# Designing a nanobody against a peptidoglycan binding-like domain

A surface that mixes charged side chains, exposed backbone and small nonpolar patches is awkward to bind, because polar groups that lose their water need new partners. Such a surface formed the site on this target, a peptidoglycan binding-like domain-containing protein from Micromonosporaceae. All structures and changes in binding described here were predicted by computer, and none was measured.

Target sequence: MVASGSVQLVGSGPASAATPTCVKSVTYQGALVPAASTNSVDCNMVRGNVSDGVARLQDTMNDCYPGTLRAVGVYPLIVDGNFGGNTQKALIEVQKVARTSADGVYGPNTRKAMLHVDPDYGDPCRRVS

Starting nanobody: QVQLQESGGGLVQPGGSLRLSCAASGSISDITFAGWYRQTPGNQRELVATISGRGRTYYADSLKGRFTISRENAENTVYLQMNSLKPEDTAIYYCKYHVQINPARYAEYWGQGTQVTVSS

A model of the two together, with the target as the first chain:
């Protein structure tokens, strides 16, 4: 009957549905995780971003994926908060190992798939939800 | 086929110091974290301190300021310097290495433990 999934009801502007940029690090479920300015961990990072959230990602990949990064010649990443080509290359390989879409874009699916640093737990590299 | 050997444990009086060492046999690379854990009778093994492959350190809150974890540049030996020891620090201390064997796999290696006894 009605194609209620019709995009014309929501199709004008994506602004209210946009995933915010991760810009900092927070403690989330005990682990250090990139987050938006609102402390939401539902955020993304892409090549060109510059932030403490990118630095968190760089640190985490260095700490929890040294062999992954070494295999493609980018270990260690410089932890400068600058999402450049080496950070993108590293993230693509981490996404492959974590078995999620290897698109070089950090987002909520990548957060859930990859390991994060948990400094106060017996497994210092573990997943979060 | 990596094996870890702890040493440096023993009997010490309250207020004393000990330095634990954990030597790895063979070559270890791609360390995500190494650490020290301890187990007291009747309790589960608990985290004492960890050090990442790049030297970042973490300590259990109750041990802040008394214990220092460090690693040699070669990454084959991890140390725990324990100062101002108290009777409640009496435990078997274990070292662990957590490593990425290849891009897709991790392993952890545990030592056999070294006894630390703090008694007057």
């Amino acid at each position: 009957m009605v194609a209620s999934g019709s995009v014309q009801l929501v199709g004008s502007g994506p602004a209210s549905a946009a995933t915010p940029t991760c810009v900092k690090s927070v403690t989330y479920q005990g682990a250090l995780v990139p987050a938006a300015s609102t402390n939401s961990v539902d955020c993304n990072m892409v090549r060109g971003n510059v932030s403490d959230g990118v630095a968190r990602l760089q640190d985490t990949m260095n700490d929890c994926y040294p062999g992954t990064l070494r295999a493609v010649g980018v270990y260690p990443l410089i932890v400068d908060g600058n999402f450049g080509g080496n950070t993108q290359k590293a993230l693509i390989e981490v996404q492959k190992v974590a078995r999620t879409s290897a698109d070089g874009v950090y987002g909520p699916n990548t957060r859930k798939a990859m390991l994060h640093v948990d400094p106060d737990y017996g497994d210092p590299c573990r997943r979060v939800s | 086929q990596v094996q870890l050997q702890e040493s440096g444990g023993g009997l010490v009086q309250p207020g004393g110091s000990l330095r634990l060492s954990c030597a790895a046999s063979g070559s270890i690379s791609d360390i995500t974290f190494a650490g020290w854990y301890r187990q007291t009778p009747g309790n589960q093994r608990e985290l004492v301190a960890t050090i990442s492959g790049r030297g970042r350190t973490y300590y259990a809150d109750s041990l802040k300021g008394r214990f220092t974890i460090s690693r040699e540049n070669a990454e084959n030996t991890v140390y725990l310097q324990m100062n101002s020891l108290k009777p409640e620090d009496t435990a078997i201390y274990y070292c662990k290495y957590h490593v990425q064997i290849n891009p897709a796999r991790y392993a952890e290696y545990w030592g056999q433990g070294t006894q630390v006894t703090v008694s007057s």

Residues are numbered sequentially along each chain, without an antibody numbering scheme.

In the starting model, CDR1 lay across the target's Asp63, Pro66 and Pro124. CDR2 met the acidic target residues Asp59 and Asp63, while CDR3 followed the target from Cys64 to Thr68.

## Trial 1: Y58I and Q100D

With Y58I and Q100D, the nanobody ranked far lower than the starting design. Binder Tyr58 had rested against target Val117 and Pro119, and binder Gln100 had hydrogen-bonded to target Gly67 and Thr68. The variant could not be placed reliably. Both replacements are shorter and may have failed to reach, but their effects could not be separated.

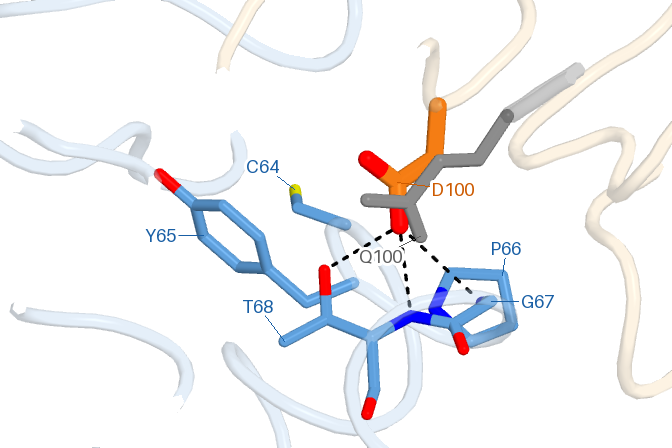
Q100D beside target Cys64 to Thr68, with the old side chain in gray, the new one in orange and target residues in blue. Throughout, dashed lines are the polar contacts of just the one model drawn; the description keeps to bonds found in a majority of the models.

## Trial 2: K96Y

K96Y left the ranking essentially unchanged, so the starting design was kept. At this CDR3 position, lysine and tyrosine alike only grazed target Gly122 and Pro124, which probably explains why such different chemistry mattered so little.

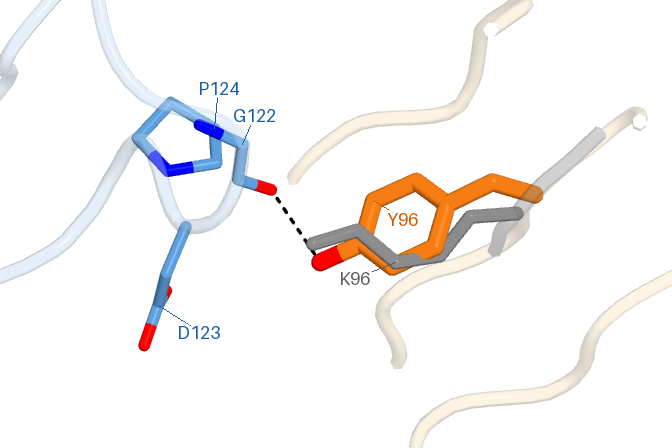
K96Y with target Gly122, Asp123 and Pro124.

## Trial 3: D30F and F33A

The CDR1 substitutions D30F and F33A were expected to give a much weaker binder. Binder Asp30 had formed a salt bridge with target Arg70, while the ring of binder Phe33 had nestled among target Asp63, Val117, Pro124 and Cys125. No dependable arrangement emerged for the variant. Losing the charge pair, the ring or both could have been responsible.

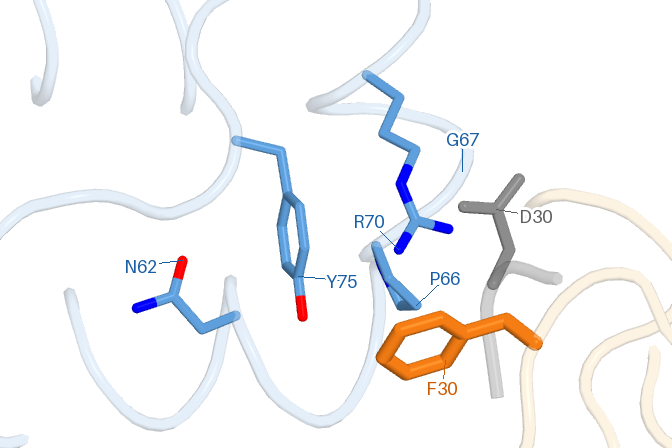
D30F near target Pro66, Gly67 and Arg70.

## Trial 4: T32K, F33V, R54I and Q100M

Together, T32K, F33V, R54I and Q100M ranked far lower than the starting design. Binder Thr32 had fitted against target Asp63, Cys64 and Pro66, and binder Arg54 against target Asn62 and Tyr75. The variant also gave up its Phe33 ring and its hydrogen-bonding Gln100 amide. Its placement was uncertain, and no single substitution could be blamed.

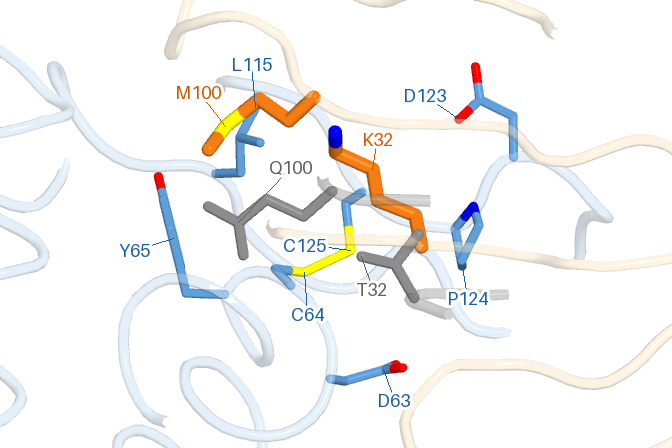
T32K and Q100M with target residues including Asp63, Cys64, Tyr65 and Pro124.

## Trial 5: E108D

E108D ranked higher and became the best design so far. Neither glutamate nor aspartate at this CDR3 position kept steady contact with the target. Elsewhere, binder Thr32 gained contact with target Cys125, and binder Pro103 traded a backbone hydrogen bond to target Thr68 for contact with Val97. Binder Arg56 lost its salt bridge to target Asp63. These mixed changes did not explain the gain.

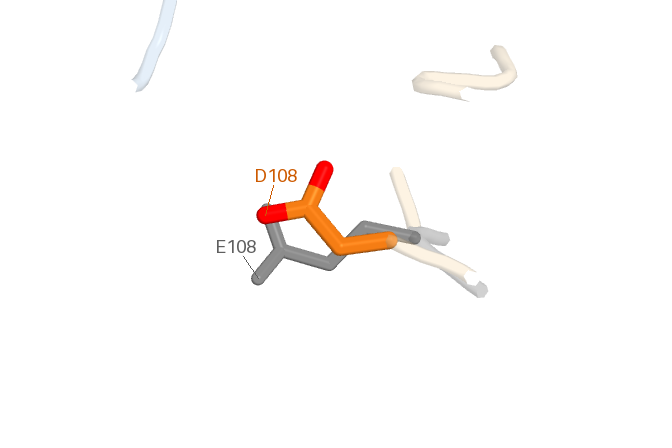
E108D, with no target residue near enough to be drawn.

## Trial 6: F33M

Adding F33M to the E108D design produced a far lower ranking. Binder Phe33 had touched target Asp63, Val117, Pro124 and Cys125, whereas methionine kept only Pro124. The nanobody shifted, and its Ser52 lost a hydrogen bond to target Asp63, although some contacts formed elsewhere. Because this substitution came alone, it suggests that a broad, rigid ring seats the binder in a way that a flexible nonpolar chain cannot.

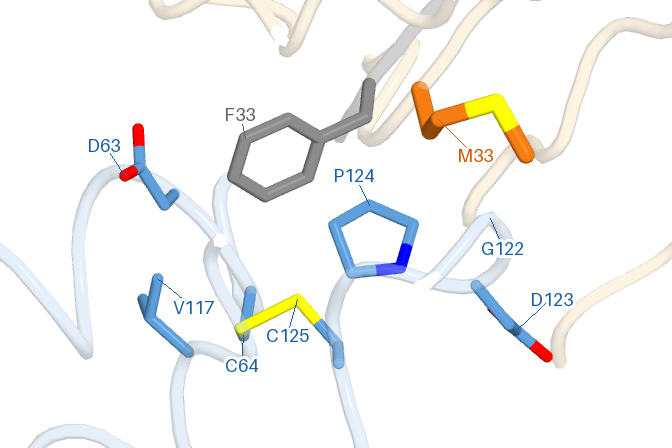
F33M among target Asp63, Val117, Pro124 and Cys125.

## Trial 7: D30N, R56K, Y58F and Q100E

A stronger binder was predicted for D30N, R56K, Y58F and Q100E, and all four were carried forward. Binder Asn30 replaced the salt bridge to target Arg70 with a hydrogen bond. Binder Lys56 paired with target Asp63 as well as Asp59, despite lying near the target's own Arg56. Binder Phe58 kept contact with target Pro119 but lost Val117.

Binder Glu100 preserved glutamine's hydrogen bonds to the target's Gly67 and Thr68 backbone and Thr68 side chain. A charged acceptor may have strengthened those bonds, and the added salt bridge at position 56 may have helped, but this trial isolated neither.

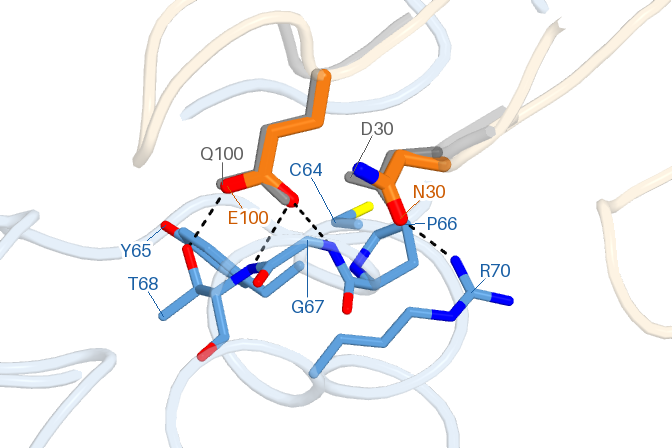
Q100E and D30N beside target Cys64 to Thr68 and Arg70.

## Trial 8: F33I, S52A, F58M and Y106W

The variant carrying F33I, S52A, F58M and Y106W ranked far below the new best design so far. Like methionine earlier, binder Ile33 reached only target Pro124. Binder Ala52 stayed marginal, while Met58 and Trp106 added contacts with target Asp120 and Tyr65, respectively. Given trial 6, the missing ring at position 33 was the likeliest cause, though the others may have contributed.

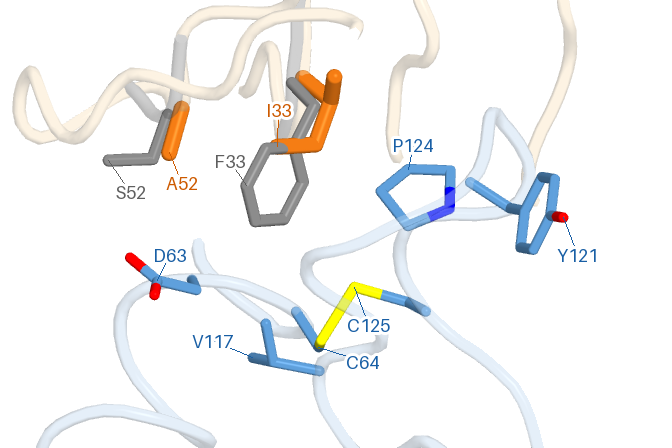
F33I and S52A near target Asp63, Val117 and Pro124.

## Trial 9: S52T, F58K, H98D and E100Q

S52T, F58K, H98D and E100Q were expected to weaken binding greatly. Binder Thr52 met target Asp63, binder Lys58 formed a salt bridge with target Asp120, and binder Gln100 retained the hydrogen bonds. However, where binder His98 had touched target Pro124, Asp98 brought a negative charge close to target Asp123. Binder Phe33 also lost target Asp63 and Val117. Repulsion and a loosened ring plausibly outweighed the new contacts.

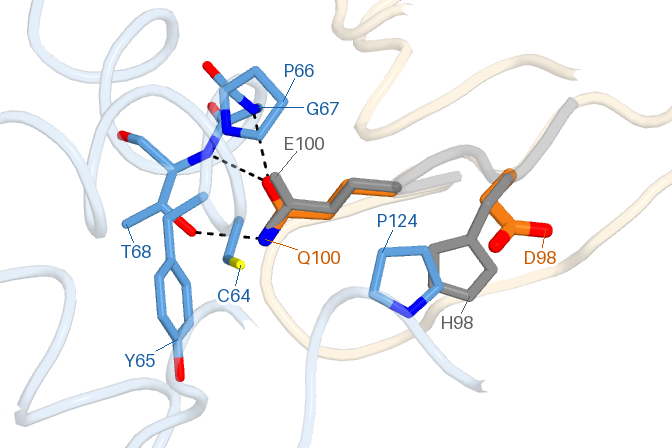
E100Q and H98D with target Cys64 to Thr68 and Pro124.

## Trial 10: I31M, F33G, T57Q and E100D

The ranking fell sharply with I31M, F33G, T57Q and E100D. Binder positions 31 and 57 had little or no target contact before or after. Gly33 left the ring's place empty, and Asp100 kept only a hydrogen bond to the backbone of target Gly67. Aspartate has glutamate's charge but is one carbon shorter, apparently too short to engage target Thr68 as well. Either loss could have mattered.

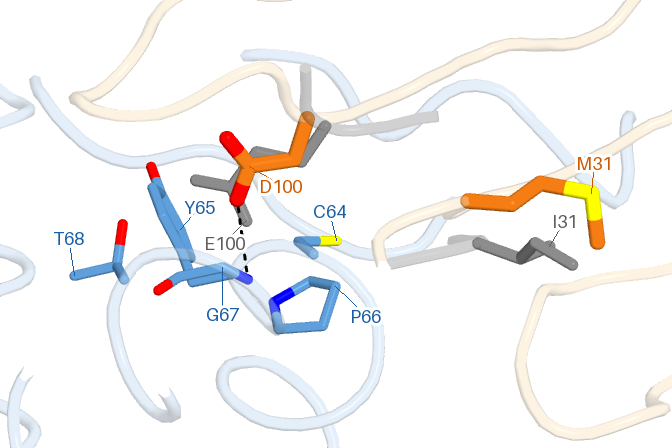
E100D and I31M alongside target Cys64 to Thr68.

## Trial 11: N102A and A104G

The CDR3 pair N102A and A104G ranked higher and joined the best design so far. Binder position 102 had no lasting target contact in either form. Binder Ala104 had touched target Val97, whereas Gly104 hydrogen-bonded through its backbone to target Thr68. Binder Pro103 likewise moved from Val97 to Thr68, and framework Tyr37 gained a hydrogen bond to the backbone of target Gly122. Glycine's flexibility may have let the loop settle, although neither substitution was tested alone.

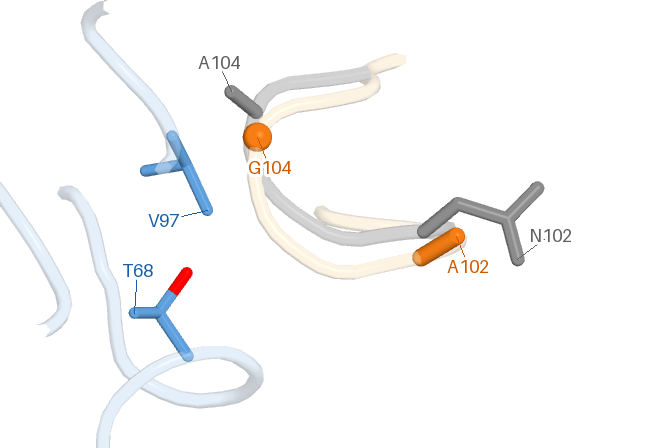
A104G and N102A with target Thr68 and Val97.

## Trial 12: E100F

E100F ranked far lower than the design from trial 11. Binder Glu100 had lain against target Tyr65 while hydrogen-bonding to Gly67 and Thr68, and the variant had no trustworthy placement. Phenylalanine is bulkier and cannot make those bonds, so it probably left polar target groups without a partner.

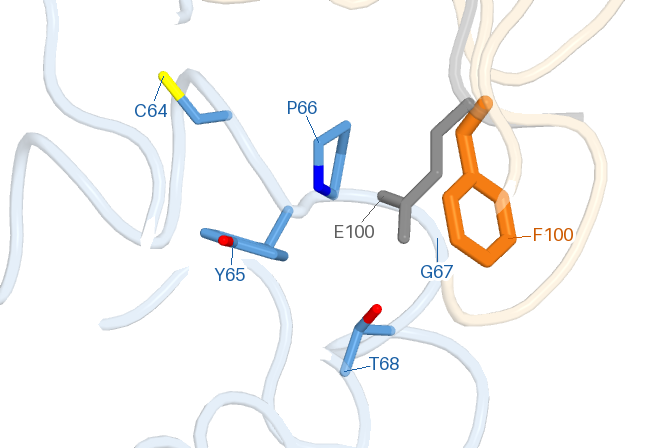
E100F next to target Cys64 to Thr68.

## Trial 13: E100Q

On its own, E100Q was expected to make a weaker binder. Binder Gln100 kept the hydrogen bonds but fitted less closely against target Gly67 and Thr68, and binder Pro103 and Gly104 both lost hold of Thr68. Glutamine and glutamate are nearly the same size, so the comparison pointed to charge. Gly67 and Thr68 lie near the start of a helix, where exposed backbone NH groups often favor a carboxylate.

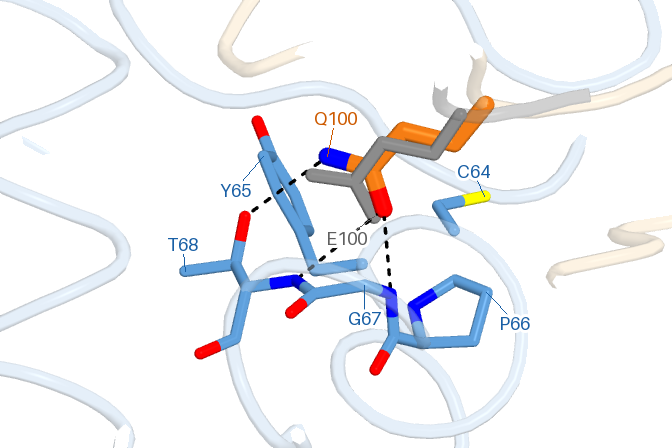
E100Q facing target Cys64 to Thr68.

## Trial 14: T32V, K56R, F58Y and E100L

Combining T32V, K56R, F58Y and E100L lowered the ranking greatly. The new contacts could not be modelled with confidence. Binder Arg56 and Tyr58 had been accommodated in earlier designs, and Val32 removed a hydroxyl near target Asp63. Binder Leu100, whose side chain cannot hydrogen-bond to target Gly67 or Thr68, was the leading suspect, but it was not isolated.

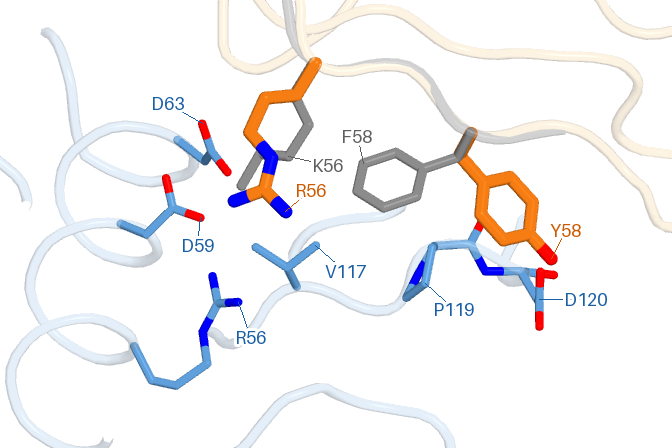
K56R and F58Y, laid onto the earlier design's pose, near target Arg56, Asp59, Asp63 and Pro119.

## Trial 15: S52R and Y106I

Much weaker binding was predicted for S52R with Y106I. Binder Ser52 had only brushed target Asp63. Arginine formed a salt bridge there but approached the target's positive Arg56, while binder Lys56 lost target Asp59 and binder Phe33 lost Asp63. Binder Tyr106 had touched target Leu115 and hydrogen-bonded to the Cys64 backbone, and isoleucine did neither. Crowding around Asp63 or the loss of tyrosine could each explain the drop.

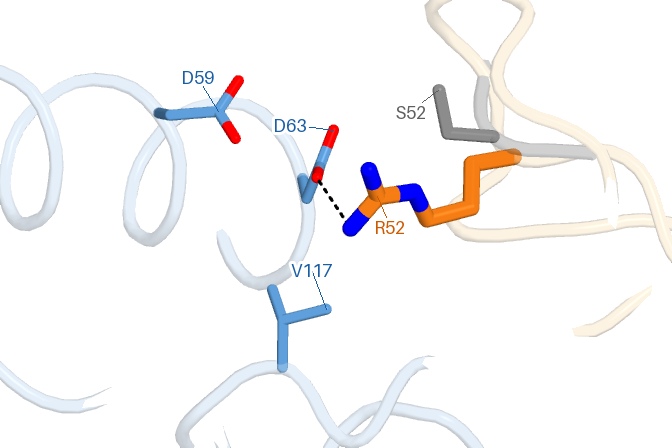
S52R with target Asp59, Asp63 and Val117.

## The final design

The best design overall came from trial 11 and ranked far higher than the start. It carried D30N, R56K, Y58F, Q100E, N102A, A104G and E108D.

Final sequence: QVQLQESGGGLVQPGGSLRLSCAASGSISNITFAGWYRQTPGNQRELVATISGRGKTFYADSLKGRFTISRENAENTVYLQMNSLKPEDTAIYYCKYHVEIAPGRYADYWGQGTQVTVSS

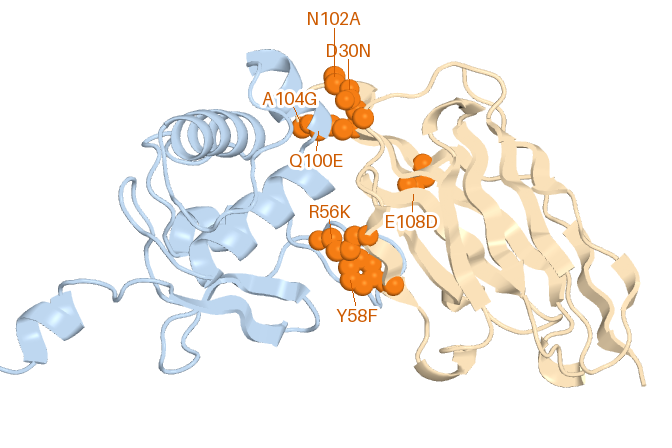
The final complex, with the target in pale blue, the binder in pale orange and side chains that differ from the start as orange spheres.

## What this target wants from a binder

The predictions spoke most clearly about binder positions 33 and 100. They favored phenylalanine at 33, spanning target Asp63, Val117, Pro124 and Cys125. At 100 they favored glutamate, which offered both reach and charge toward target Gly67 and Thr68, with glutamine a poorer substitute.

Less direct evidence, from grouped substitutions, supported a binder with polar Asn30 beside target Arg70, positive Lys56 at target Asp59 and Asp63, and aromatic Phe58 on target Pro119. In CDR3 it supported Ala102 with Gly104, and Tyr106 bonded to the backbone of target Cys64. Binder Asp108 was favored despite having no steady contact.

The predictions argued against removing the ring at 33 or placing a short or nonpolar side chain at 100. More tentatively, they disfavored an acid at 98 near target Asp123 and an arginine at 52, even in variants that gained a salt bridge.